The surface this nanobody covers on its target, a thioredoxin domain-containing protein from Candidatus Ruthturnera calyptogenae, is a patchwork of strands, loops and parts of helices. It is largely polar, with acidic side chains and lysines interspersed among hydrophobic residues.

Target sequence: MFPNVEGRDFYSNESVLLSDLFSDKVSLVNVWASWCVTCRQEHQMMMNIANNKDLLLIGINYKDTKVDGKRYLEMLGNPFDVILFDPNGKIGLDLGVYATPETFLVNQQGVILHKHIGAIDSKVWEEGFIPHIKKKVI

Starting nanobody: DVQLQESGGGLVQAGGSLRLSCAASGSIDDMIVMGWWRQAPGKEREFVARILLGRPVSLADSVKGRFTISIDSAENTLALQMNRLKPEDTAVYYCFARDSGRYWGQGTQVTVSS

A model of the two together, with the target as the first chain:
Amino acid sequence: MFPNVEGRDFYSNESVLLSDLFSDKVSLVNVWASWCVTCRQEHQMMMNIANNKDLLLIGINYKDTKVDGKRYLEMLGNPFDVILFDPNGKIGLDLGVYATPETFLVNQQGVILHKHIGAIDSKVWEEGFIPHIKKKVI
Amino acid sequence: DVQLQESGGGLVQAGGSLRLSCAASGSIDDMIVMGWWRQAPGKEREFVARILLGRPVSLADSVKGRFTISIDSAENTLALQMNRLKPEDTAVYYCFARDSGRYWGQGTQVTVSS
């Protein structure tokens, strides 16, 4: 079960409850930071994944500053629909995350369908994540 | 490929109002995210407002109570109503939308004189 996490929106600074975001689409929750080398290595993959209309992409900006996080996204592109700011790592702690990147696939009921620690490459994506997303065949 | 075109920018006195519009070449009802960003000279691009999956808006603290974001499905446009404008609101305003791709408009200049 994905924890009932409340945090501040990276841009608006409004309080956000993550469970409110899951309602209509399967969500990909990616924990990242501007100082994270492995996050940079997966960034193009995250940008490609963000073109999936069936997914809501949620970023958790882990133990970072807004200045550095914003610069990172300006330089590399922003794949996220919503980002929560986690400057002290409190959201990461609630998720059981202590390293970046880490990625969760979460359904509309908050159930974790898949979790991956480390960079997502094509093999991880196709074998671990895609089976839970492309189940809509009728 | 969706194309976005902003309109409604211009010069306005402080305390005045403007309404920006963003026309889309595809249906805006299918967008996951629609929103407005702005960039003043020499500054980073700054978040202004967002509609997520048709849900209630998120607004930057600096514009809360003054700006309103809305969708006009009949006109297939995203609107930003800007009231009680301040010189610090001077910027190029960009429309953003996301479905299976991510799209930016070319921007419209808003200039607020003191």
């Amino acid at each position: 079960m994905f924890p009932n996490v409340e945090g501040r929106d990276f841009y608006s600074n409004e309080s956000v409850l993550l469970s409110d975001l899951f309602s209509d689409k399967v969500s990909l929750v990616n924990v990242w930071a501007s100082w994270c080398v492995t996050c940079r290595q997966e960034h193009q993959m995250m940008m490609n994944i963000a073109n999936n209309k069936d997914l809501l992409l949620i970023g958790i900006n882990y133990k970072d500053t807004k200045v550095d996080g914003k610069r990172y996204l300006e330089m590399l592109g922003n794949p996220f629909d919503v980002i929560l700011f986690d400057p002290n790592g409190k959201i990461g702690l609630d998720l059981g995350v202590y390293a970046t990147p880490e990625t969760f696939l979460v359904n509309q009921q908050g159930v974790i369908l898949h979790k991956h620690i480390g960079a997502i490459d094509s093999k991880v994506w196709e074998e671990g994540f895609i089976p839970h997303i492309k189940k809509k065949v009728i | 490929d969706v194309q976005l075109q902003e309109s409604g920018g211009g010069l306005v006195q402080a305390g005045g109002s403007l309404r920006l519009s963003c026309a889309a070449s595809g249906s805006i009802d299918d967008m996951i995210v629609m929103g407005w960003w702005r960039q003043a000279p020499g500054k980073e691009r700054e978040f202004v407002a967002r509609i997520l999956l048709g849900r209630p808006v998120s607004l930057a603290d600096s514009v809360k109570g003054r700006f309103t974001i809305s969708i006009d499905s009949a006109e297939n446009t995203l609107a930003l109503q800007m009231n009680r404008l301040k010189p610090e609101d001077t910027a190029v305003y960009y429309c953003f939308a996301r479905d299976s791709g991510r799209y930016w408009g070319q921007g419209t200049q808003v200039t607020v004189s003191s």

None of these nanobodies has been made or assayed, so all structures and binding outcomes are predictions. Residues are numbered sequentially along each chain, without an antibody numbering scheme. Each candidate makes one mutation in the current lead, the best nanobody so far, beginning with the starting design.

## Candidate 1: R50H

R50H replaces a CDR2 arginine that forms a salt bridge with D9, on a target strand. By the model, the variant is far less likely to bind. It has no reliable pose, so its contacts are unknown. Histidine is shorter and mostly neutral, and probably cannot preserve the charge pair.

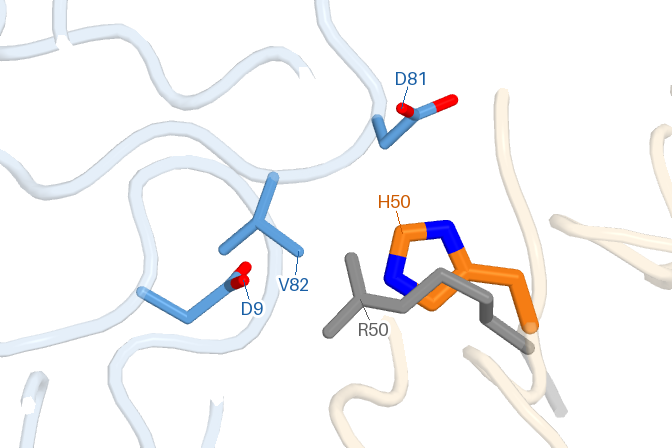
R50H near target D9, D81 and V82, with the old side chain in gray, the new one in orange and target residues in blue. These views use one predicted model apiece and draw its polar contacts as dashes; the text counts only contacts that most of the models share.

## Candidate 2: S100L

In CDR3, S100L changes a serine that rests against the target's loop residue K53. Binding becomes much less likely in the model, which cannot settle on a placement for the nanobody. A bulky hydrophobic group may fit poorly beside this polar loop.

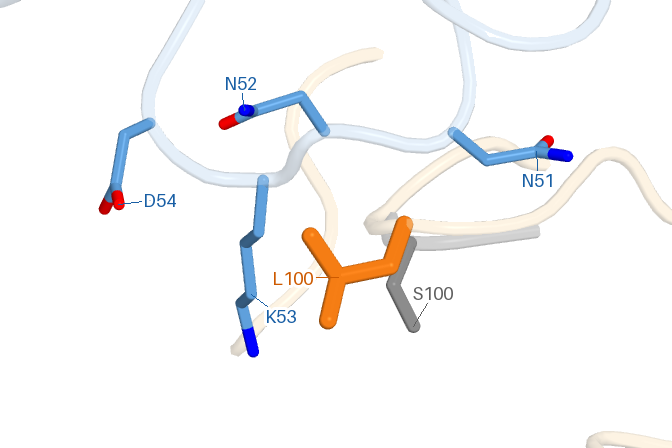
S100L overlaid on the earlier design's pose, with target N51, N52, K53 and D54.

## Candidate 3: V33K

The CDR1 valine mutated in V33K lies against D81, in a target loop. The model makes this candidate far less likely to bind and finds no convincing complex. Lysine could in principle pair with aspartate, but it may be too long for a spot where valine already reaches the target.

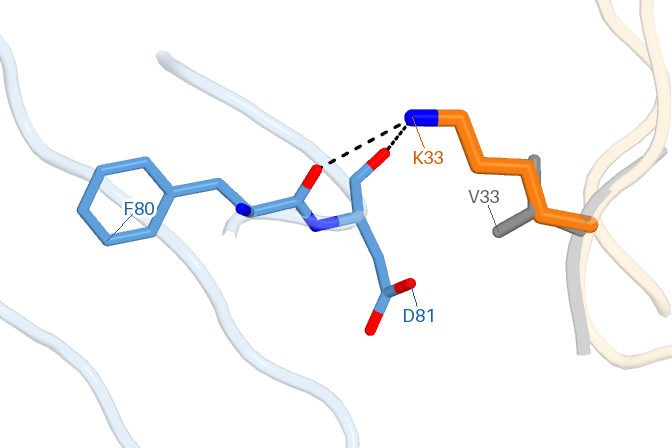
V33K beside target F80 and D81.

## Candidate 4: R98G

R98G removes a CDR3 side chain that forms a salt bridge with target D81 and hydrogen bonds to the target backbone at A50, N52 and L55. The predicted chance of binding falls sharply, and no dependable pose remains. Glycine has no side chain to make these interactions, which probably tie the nanobody to two stretches of the target at once.

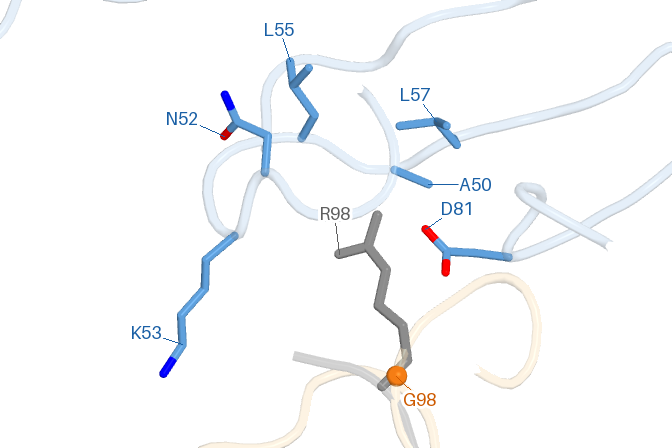
R98G superimposed on the earlier design's pose, among target A50, N52, L55 and D81.

## Candidate 5: R102S

Further along CDR3, R102S shortens an arginine that hydrogen bonds to N51, on a target helix. This nanobody is much less likely to bind, according to the model. Its placement is uncertain, but serine plausibly cannot span the distance that arginine covers.

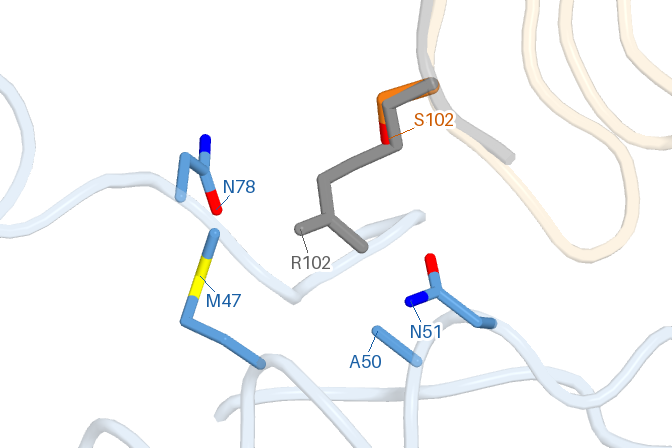
R102S placed on the earlier design's pose, near target M47, A50, N51 and N78.

## Candidate 6: R50L

R50L puts leucine in place of the arginine paired with target D9. The model rates binding as far less likely and offers no trustworthy pose. Histidine and leucine differ greatly yet fare alike, suggesting that the position needs arginine's charge, its reach or both.

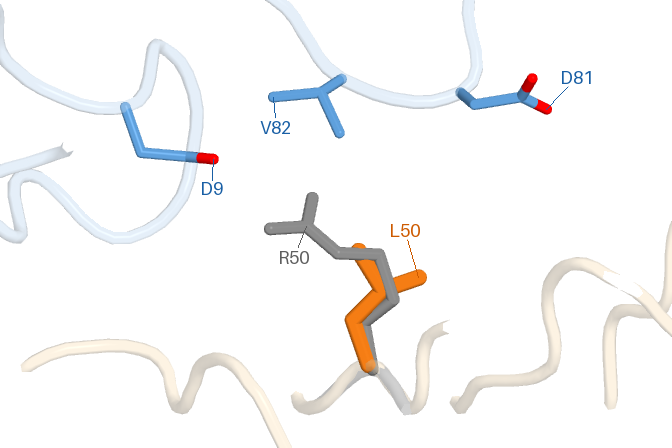
R50L overlaid on the earlier design's pose, with target D9, D81 and V82.

## Candidate 7: V33D

V33D substitutes aspartate for the valine touching target D81. In the prediction, the variant is much less likely to bind. No clear complex emerges, though repulsion between neighboring carboxylates is a reasonable explanation.

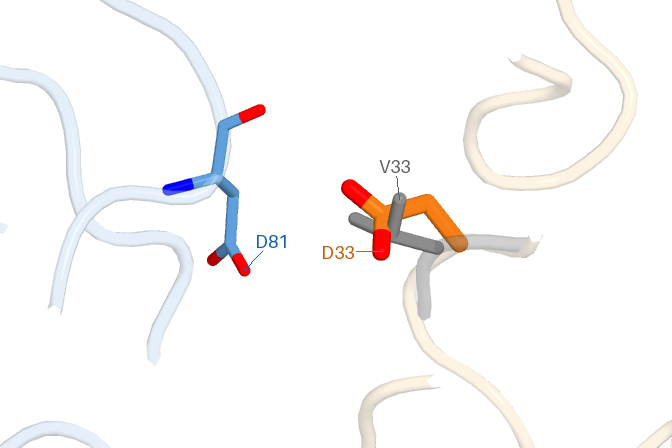
V33D set onto the earlier design's pose, next to target D81.

## Candidate 8: S58N

S58N enlarges a CDR2 serine that only grazes target S12 and E14. The model finds it about as likely to bind as the current lead, and the mutation is not kept. The asparagine hydrogen bonds to target E14, but that bond may do little more than replace bonds to water.

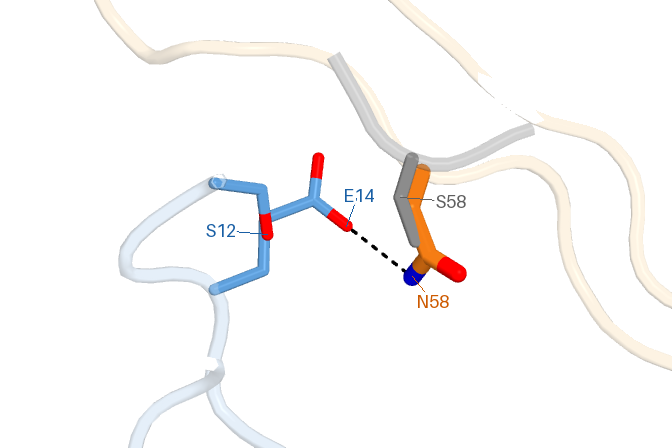
S58N alongside target S12 and E14.

## Candidate 9: L52I

L52I reshapes a CDR2 leucine that sits against V82, on a target strand. The result is less likely to bind, by the model. Isoleucine still touches that valine, while binder R98 gains packing against target D81 and binder R102 bonds to the backbone of target N78. These contacts do not explain the decline; branching nearer the backbone may fit less comfortably.

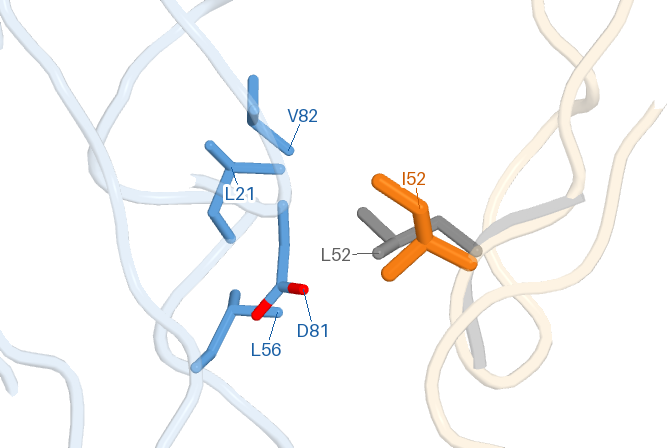
L52I among target L21, L56, D81 and V82.

## Candidate 10: L52T

With L52T, the same leucine against target V82 becomes threonine. Modelled binding is far less likely, and the pose is unresolved. Threonine branches like isoleucine but is smaller and polar, so both shape and hydrophobic bulk seem to matter. The starting design is still the current lead.

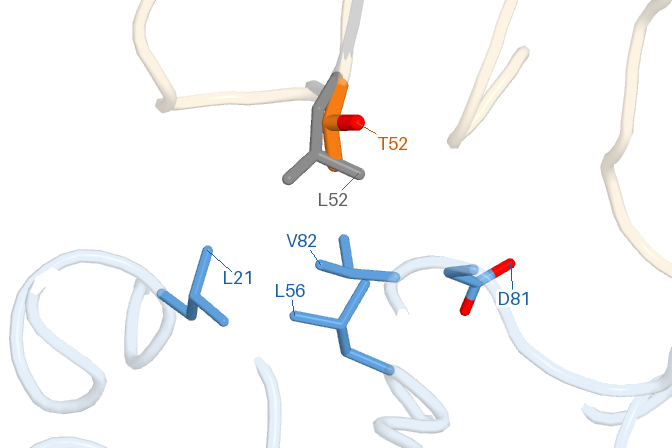
L52T with target L21, L56, D81 and V82.

## Candidate 11: V33N

V33N introduces an amide where valine meets target D81. The model judges this candidate more likely to bind, and it becomes the current lead. The asparagine hydrogen bonds to that aspartate. Elsewhere, binder L52 now touches target D81, binder R55 leans on target L21, and binder S58 hydrogen bonds to target E14. Asparagine probably suits the site because it donates a hydrogen bond without aspartate's charge or lysine's length.

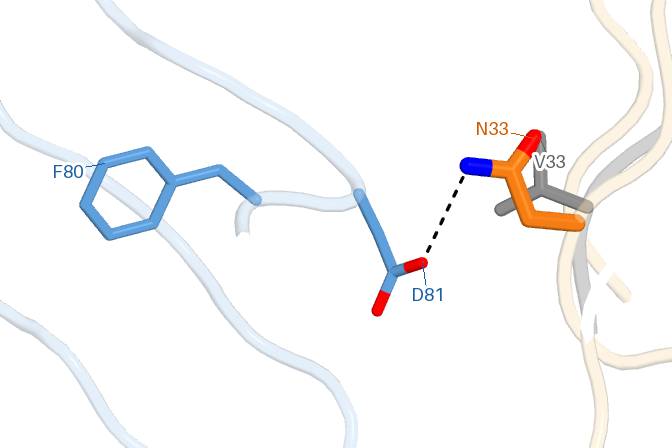
V33N beside target F80 and D81.

## Candidate 12: S100D

S100D adds a negative charge at a serine that, in the current lead, lightly brushes target N51 and K53. Binding is predicted to be much less likely, with no reliable arrangement of the two proteins. The nearby lysine does not appear to compensate. Since leucine also fares badly here, the position may simply need a small residue.

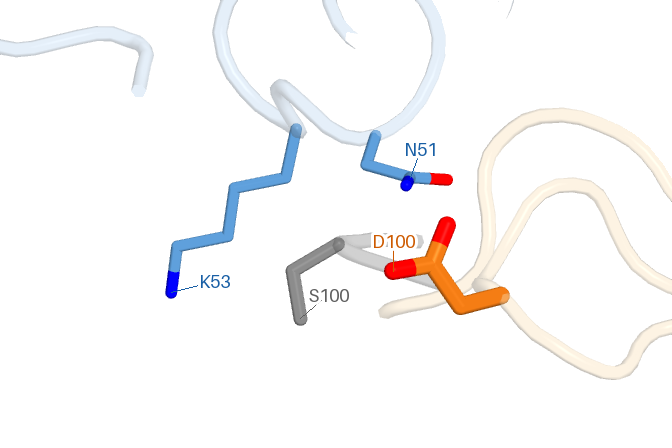
S100D superimposed on the earlier design's pose, near target N51 and K53.

## Candidate 13: S58L

S58L replaces the serine that now hydrogen bonds to target E14. By the model, the likelihood of binding drops steeply. Leucine lies against target D9 instead, and binder R50 gains a hydrogen bond to the backbone of target D81. Given that asparagine is tolerated here, the likely problem is a nonpolar group among carboxylates that need polar partners.

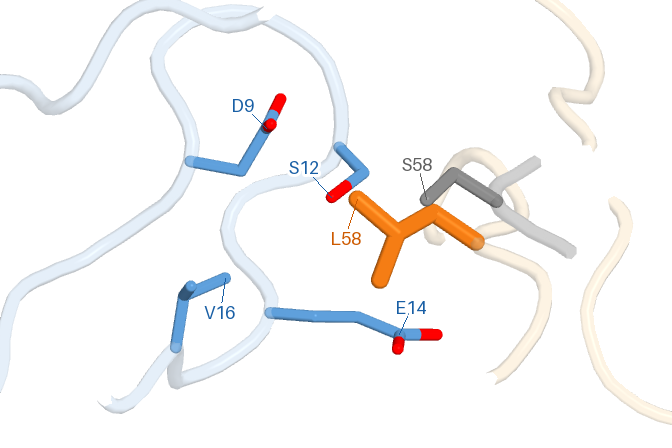
S58L among target D9, S12, E14 and V16.

## Candidate 14: D99Y

D99Y changes a CDR3 aspartate that makes only glancing contact with target A50, N51, N52 and K53. This variant is more likely to bind in the model and takes over as the current lead, retaining V33N. Tyrosine packs against target K53, plausibly giving the lysine's hydrocarbon stem a broad surface to rest on. The gain comes even though target D81 loses its hydrogen bond from binder N33 and its contact with binder L52.

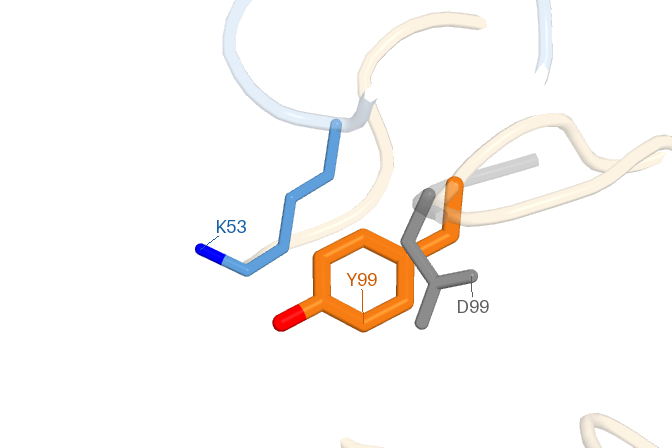
D99Y next to target K53.

## Candidate 15: R98W

R98W puts tryptophan in place of the arginine that packs and pairs with target D81 and bonds to the backbone of target A50, N52 and L55. The model considers binding far less likely and cannot place the nanobody with confidence. Together with the glycine result, this suggests that bulk cannot substitute for arginine's charge and spread of hydrogen bond donors.

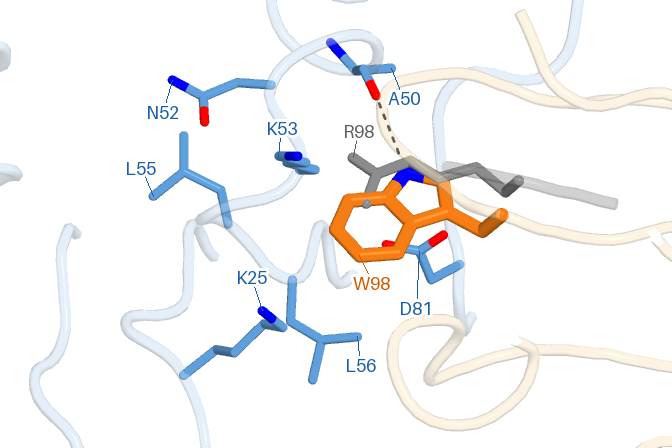
R98W surrounded by target residues including A50, N52, L55 and D81.

## Candidate 16: P56I

P56I mutates a CDR2 proline that has no consistent contact with the target. Binding becomes more likely, by the model, and the mutation joins the current lead. Isoleucine itself only skims target L21. However, binder L53 now packs against target D24 and L56, and binder L52 regains target D81, while binder R55 loses its contact with target L21. The benefit may be indirect, with removal of proline's backbone constraint letting CDR2 settle against the surface.

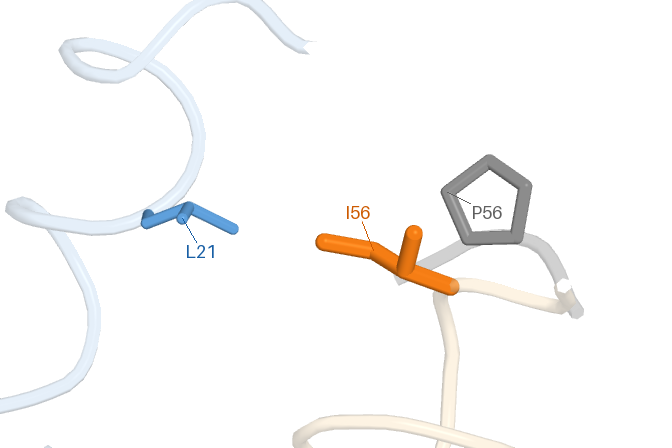
P56I near target L21.

## The resulting design

The best design overall is V33N/P56I/D99Y, which the model finds far more likely to bind than the starting nanobody, with a confidently predicted interface.

Final sequence: DVQLQESGGGLVQAGGSLRLSCAASGSIDDMINMGWWRQAPGKEREFVARILLGRIVSLADSVKGRFTISIDSAENTLALQMNRLKPEDTAVYYCFARYSGRYWGQGTQVTVSS

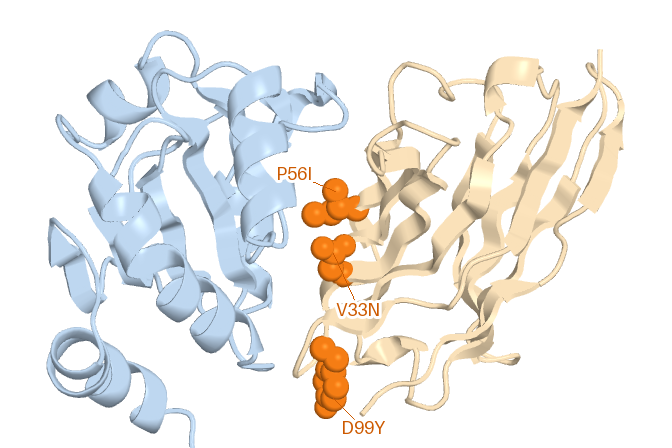
The whole final complex, with the target in pale blue, the binder in pale orange and the side chains of V33N/P56I/D99Y as orange spheres.

The predictions favor keeping the binder's arginines at positions 50, 98 and 102, where every replacement tried is costly. R50 pairs with target D9, R98 links target D81 to the backbone of target A50, N52 and L55, and R102 reaches target M47 and N51.

Around them, the model prefers a compact, neutral hydrogen bond donor at binder position 33, whose asparagine bonds to the backbone of target D81 in the final complex. It also favors leucine at 52 against target D81 and V82, tyrosine at 99 against target K53, and isoleucine over proline at 56, perhaps for the loop shape it allows. Binder position 58 appears best kept polar, and 100 small.

Other binder contacts are untested by mutation: I32 on target K25 and K53, L53 on target D24, K25 and L56, and R55 with target D20 and D24. The same holds in the framework, where W37 and F47 cover target Y11 and K64 pairs with target E14.

On the binder, the predictions argue against charged residues at 33, side chains that branch near the backbone at 52, a hydrophobic group at 58 and added bulk at 100.